# Fitting a nanobody to a Knr4/Smi1-like protein

How does a binder cover exposed hydrophobic side chains without stranding the charges and hydrogen-bonding groups beside them? A Knr4/Smi1-like domain-containing protein from Gammaproteobacteria poses this problem at a site where strands bearing aliphatic and aromatic residues adjoin largely polar loops.

Target sequence: MNIDEFNSVFDKVKSAKPLWLEGEMDPKASDEAISDVESKLGVKFPSQFVEFVQSFGAGYFGFTNVFSVSSSSEWYFLDVLKQFSFPENFIPVSDDETGGYFGFLVKENMCSGAVYYWHSSEGVEPKLKYESFYDYLVEVALKK

Starting nanobody (VHH): EVQLVESGGGLVQAGGSLRLSCVASGITISDDYMAWYRQPPGNERDWVATIGNTSTDYADSVKGRFTVSRDNAKNTLYLQMNSLEPEDTATYYCWDPFNGIWGQGTLVTVSS

Nothing here is measured: the structures are predictions, and each mutation's effect is inferred from the computed interface. Each design is built from and compared with the reference, the best design so far.

## Tyr33→Lys and Phe98→Leu

Combining Tyr33→Lys in CDR1 with Phe98→Leu in CDR3 is predicted to weaken binding greatly. In the starting nanobody, Tyr33 lies against the target's Pro87, Asn89, Leu105 and Val124 and hydrogen-bonds to the Val124 backbone. Binder Phe98 covers target Leu105, Val106, Lys107 and Ser112.

The variant cannot be placed reliably. Removing both rings and bringing a charge near hydrophobic surface could explain this, but the mutations' effects cannot be separated.

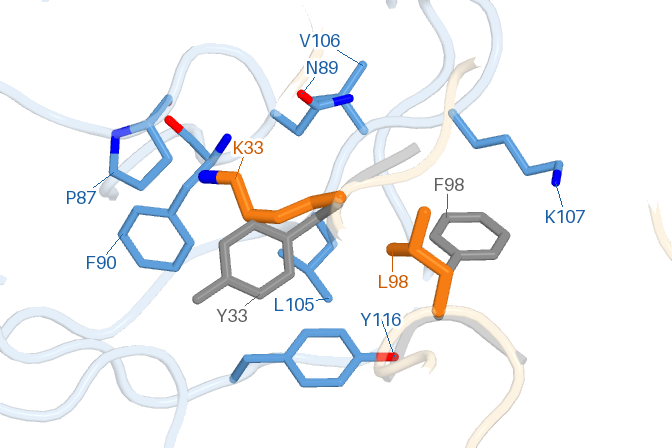
Tyr33→Lys and Phe98→Leu overlaid on the reference pose, with old side chains gray, new ones orange and target residues, including Pro87, Leu105 and Lys107, blue. These views use one predicted model apiece and draw its polar contacts as dashes; only those that persist from model to model count as bonds in the text.

## Gly52→Glu

Gly52→Glu in CDR2 is computed to be unfavorable. Glycine only grazes target Asn89, whereas glutamate rests against target Pro87 and Glu88 and hydrogen-bonds to the backbone of Glu88 and Asn89.

However, binder Asn53 trades its backbone hydrogen bond to target Asn89 for a bond to Glu88, and binder Thr54 loses its bonds to that same glutamate. The new contacts apparently fail to repay this disturbance, so glycine stays.

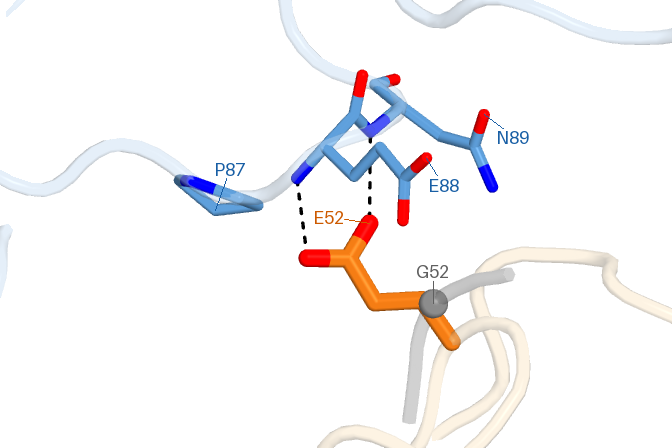
Gly52→Glu beside target Pro87, Glu88 and Asn89.

## Phe98→Ile

Phe98→Ile alone gives a much poorer predicted binder, with no dependable bound arrangement. Isoleucine is still hydrophobic, so that property seems insufficient. A short, branched side chain probably cannot span the target's Leu105 to Lys107 stretch as the flat ring does.

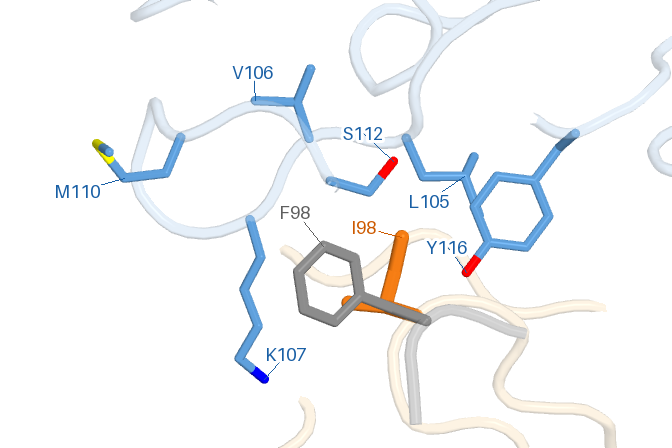
Phe98→Ile superimposed on the reference pose near target Leu105, Val106, Lys107 and Ser112.

## Tyr33→Ile

With Tyr33→Ile, the nanobody is far less likely to bind, by the model. Its position on the target is too uncertain to reveal new contacts. Isoleucine lacks the ring and the hydroxyl that reaches the target's Val124 backbone, and it branches close to the main chain. Which difference matters is unclear from this design.

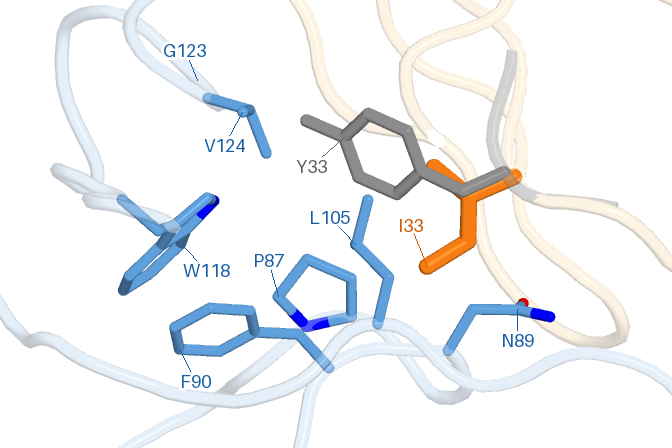
Tyr33→Ile laid onto the reference pose among target Pro87, Asn89, Leu105 and Val124.

## Tyr33→Leu and Asn53→Thr

Together, Tyr33→Leu and the CDR2 mutation Asn53→Thr are predicted to strengthen binding. Of tyrosine's target partners, leucine keeps only Asn89. Binder Thr53 preserves the backbone hydrogen bond to target Asn89 and adds another through its hydroxyl.

Tyrosine is therefore replaceable, at least in this pairing. Leucine, which branches farther out, may fit where isoleucine does not, or threonine may offset a loss at position 33. Neither mutation can be credited alone, and both enter the new reference.

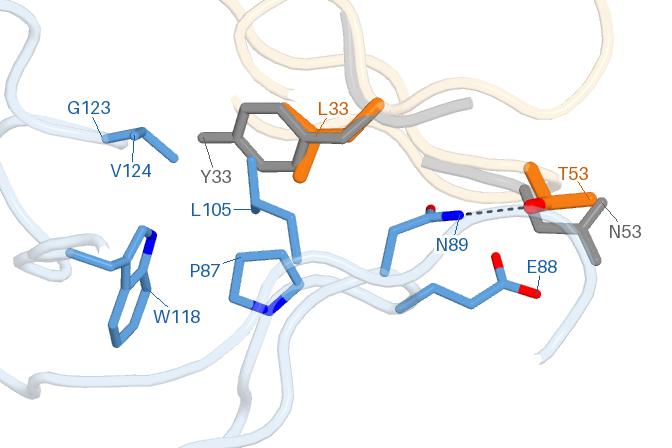
Tyr33→Leu and Asn53→Thr with target Pro87, Glu88, Asn89 and Val124.

## Ser55→Ile

Ser55→Ile in CDR2 is predicted to be strongly deleterious, and no trustworthy complex emerges. Serine makes only glancing contact with target Glu88, so its contacts do not explain so large an effect. A bulky hydrophobic group may be hard to accommodate beside that charged loop.

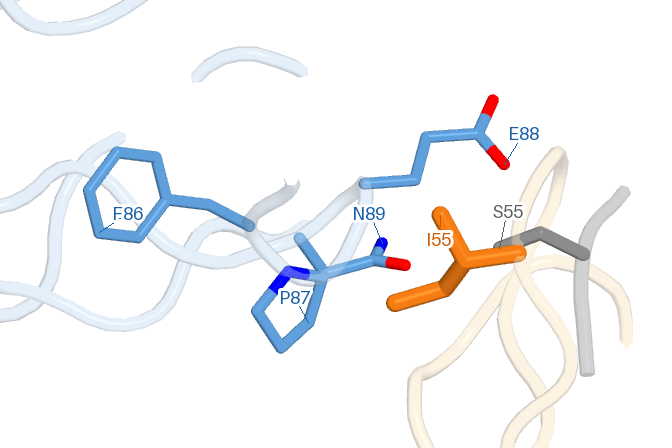
Ser55→Ile overlaid on the reference pose alongside target Phe86 through Asn89.

## Asp32→Trp

The CDR1 mutation Asp32→Trp is computed to be highly unfavorable. Aspartate lies against target Lys107 and forms a salt bridge with it. Tryptophan still touches the lysine but cannot pair with its charge in the same way, and binder Asp31 loses its backbone hydrogen bond to target Asn89. Bulk seems a poor substitute for a complementary charge here.

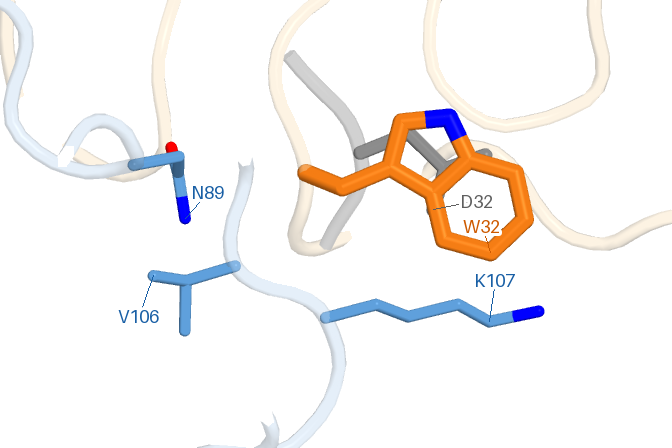
Asp32→Trp near target Asn89, Val106 and Lys107.

## Pro97→Leu and Phe98→Arg

Introducing Pro97→Leu and Phe98→Arg into CDR3 yields a far poorer predicted binder. In the reference, binder Pro97 touches target Leu105 and hydrogen-bonds through its backbone to target Tyr116, while binder Phe98 meets target Leu105, Lys107 and Ser112.

The variant has no convincing placement. Losing proline may loosen the loop, and arginine may be repelled by the target's Lys107, but either mutation could be responsible.

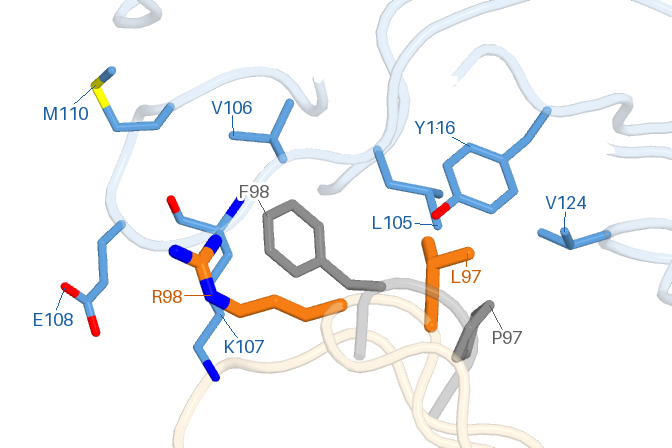
Pro97→Leu and Phe98→Arg set onto the reference pose near target Leu105, Lys107 and Tyr116.

## Leu33→Ser

Leu33→Ser is predicted to weaken binding sharply. Leucine sits against target Asn89, while the serine variant's contacts cannot be assigned with confidence. A small polar side chain plausibly leaves unfilled space that leucine or tyrosine can occupy.

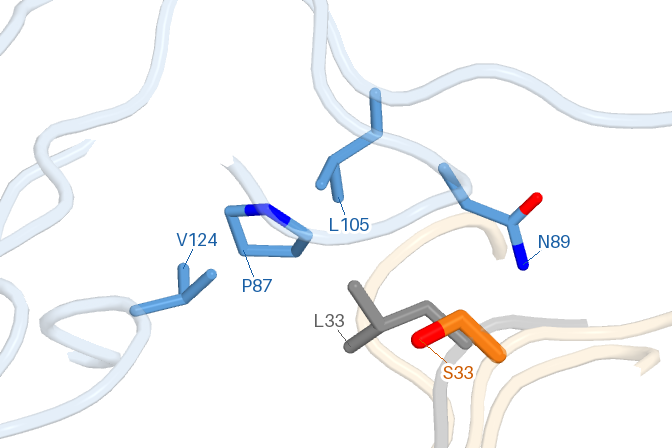
Leu33→Ser with target Pro87, Asn89, Leu105 and Val124.

## Phe98→Asn

By the model, Phe98→Asn makes binding much less likely, and the nanobody's position is again unresolved. A small amide probably cannot replace the ring's coverage of target Leu105, Lys107 and Ser112. Taken with the isoleucine result, this suggests a need for a broad aromatic face.

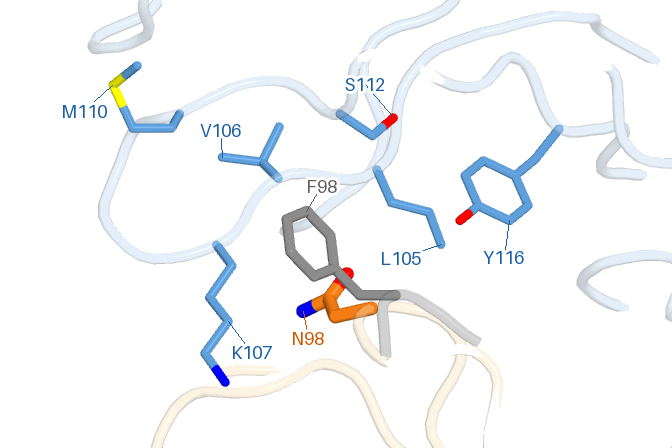
Phe98→Asn superimposed on the reference pose beside target Leu105, Lys107 and Ser112.

## Asn99→Asp

Asn99→Asp in CDR3 is predicted to be beneficial. Asparagine only brushes target Lys107, whereas the similarly shaped aspartate forms a salt bridge with it, the likeliest source of the gain.

Nearby, binder Asp31 exchanges its hydrogen bond to target Asn89 for one to the target's Glu108 backbone, and binder Leu33 leaves target Asn89 for Val124. Asp99 joins the reference.

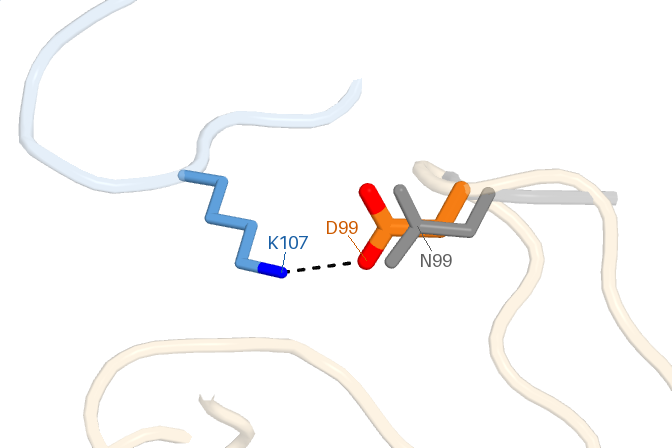
Asn99→Asp next to target Lys107.

## Leu33→Ser in the Asp99 background

Repeated on this reference, Leu33→Ser is computed to be very unfavorable. Leucine now contacts target Pro87 and Val124, but serine meets only Asn89.

Binder Thr53 gains a hydrogen bond to target Glu88 while losing its backbone bond to Asn89. Binder Thr28 and Asp31 also lose hydrogen bonds, to target Lys107 and Glu108 respectively. Hydrophobic bulk at position 33 may thus help keep the surrounding polar groups aligned.

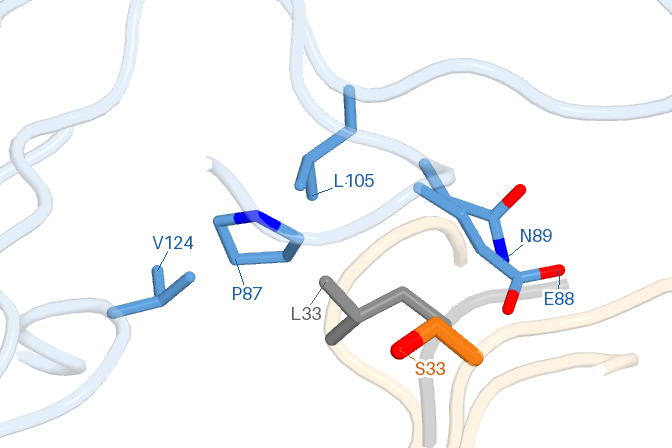
Leu33→Ser amid target Pro87, Glu88, Asn89 and Val124.

## Thr53→Ser and Asp99→Asn

Pairing Thr53→Ser with the reversion Asp99→Asn produces a much poorer predicted binder. Serine retains the backbone hydrogen bond to target Asn89, but not threonine's side-chain bond to it or the backbone bond to target Glu88. Asparagine gives up the salt bridge with target Lys107.

Binder Ser55 also loses its hold on target Glu88, while binder Asp31 and Leu33 return to target Asn89. The reversion undoes an earlier gain, so serine's own share is uncertain. The reference keeps Thr53 and Asp99.

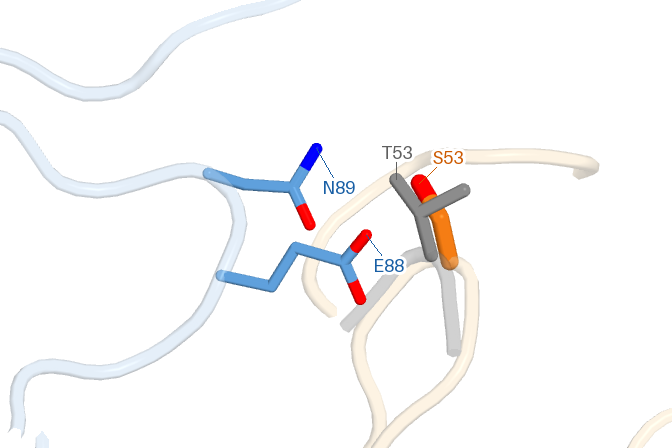
Thr53→Ser beside target Glu88 and Asn89.

## Asp57→Tyr

Asp57→Tyr in CDR2 is predicted to strengthen binding. Aspartate scarcely reaches target Ser120. Tyrosine settles against the target's Phe86, Pro87 and Trp118, and hydrogen-bonds to Ser85 and the Phe86 backbone. A ring tipped with a hydroxyl appears well suited to this hydrophobic patch with a polar edge.

Binder Thr50 also gains contact with target Trp118. Binder Asp31 switches from target Glu108 to Asn89, which binder Leu33 touches again, and binder Ser55 sits less closely against target Glu88. Tyr57 is carried forward.

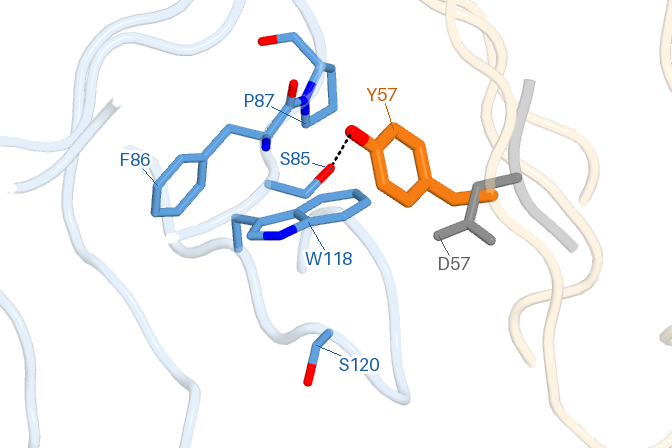
Asp57→Tyr with target Ser85, Phe86, Pro87, Trp118 and Ser120.

## Tyr57→Glu

Tyr57→Glu is predicted to be deleterious. Glutamate keeps contact with target Pro87 but loses tyrosine's hydrogen bonds and its contacts with target Phe86 and Trp118. Binder Thr50 parts from target Trp118, and binder Ser55 leans on target Glu88 instead of hydrogen-bonding to it. Both acidic residues trail tyrosine here, consistent with a patch that prefers a ring to a carboxylate.

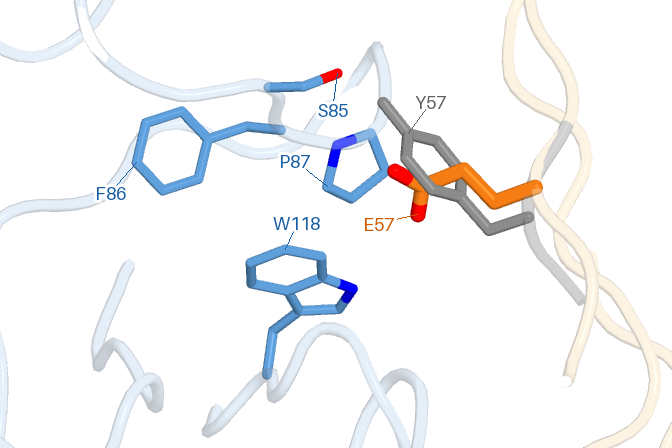
Tyr57→Glu near target Ser85, Phe86, Pro87 and Trp118.

## Tyr33→Leu, Asn53→Thr, Asp57→Tyr and Asn99→Asp together

The best design carries these four mutations. It is a far better predicted binder than the starting nanobody, and its interface is modelled with confidence.

Final sequence: EVQLVESGGGLVQAGGSLRLSCVASGITISDDLMAWYRQPPGNERDWVATIGTTSTYYADSVKGRFTVSRDNAKNTLYLQMNSLEPEDTATYYCWDPFDGIWGQGTLVTVSS

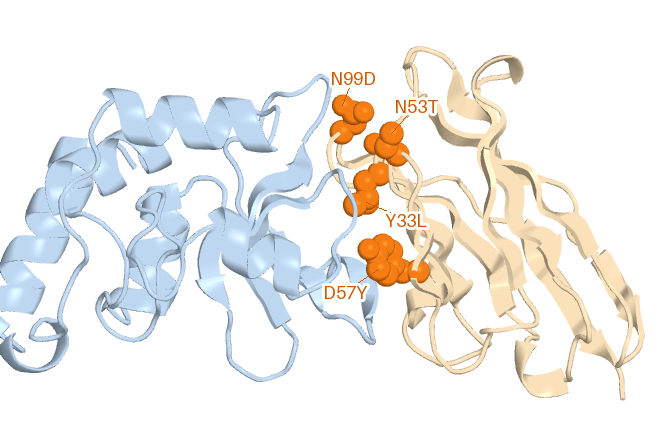
The whole final complex, with the target pale blue, the binder pale orange and side chains that differ from the start as orange spheres.

## What this target wants from a binder

The predictions favor shape-matched cover for the target's hydrophobic surface. That means phenylalanine at binder position 98 over target Leu105 to Lys107, and tyrosine at 57 against target Phe86, Pro87 and Trp118. At 33 they favor leucine, when accompanied by Thr53, facing target Pro87, Asn89 and Val124.

Around these, they favor aspartates at binder positions 32 and 99 to pair with target Lys107. They also favor a compact CDR2, with Gly52 followed by Thr53, Thr54 and Ser55, whose hydroxyls and backbone engage the target's Glu88–Asn89 loop. Binder Tyr37, Glu44, Trp47, Trp95 and Trp102 contact the target's Ser121 to Lys127 segment, although no mutation tests them.

The predicted liabilities are isoleucine or serine at binder position 33, loss of the ring at 98, tryptophan at 32, glutamate at 52, isoleucine at 55 and an acid at 57. A larger or more hydrophobic side chain is not enough: it appears to help only where it suits the local surface and leaves its neighbors well placed to form their own bonds.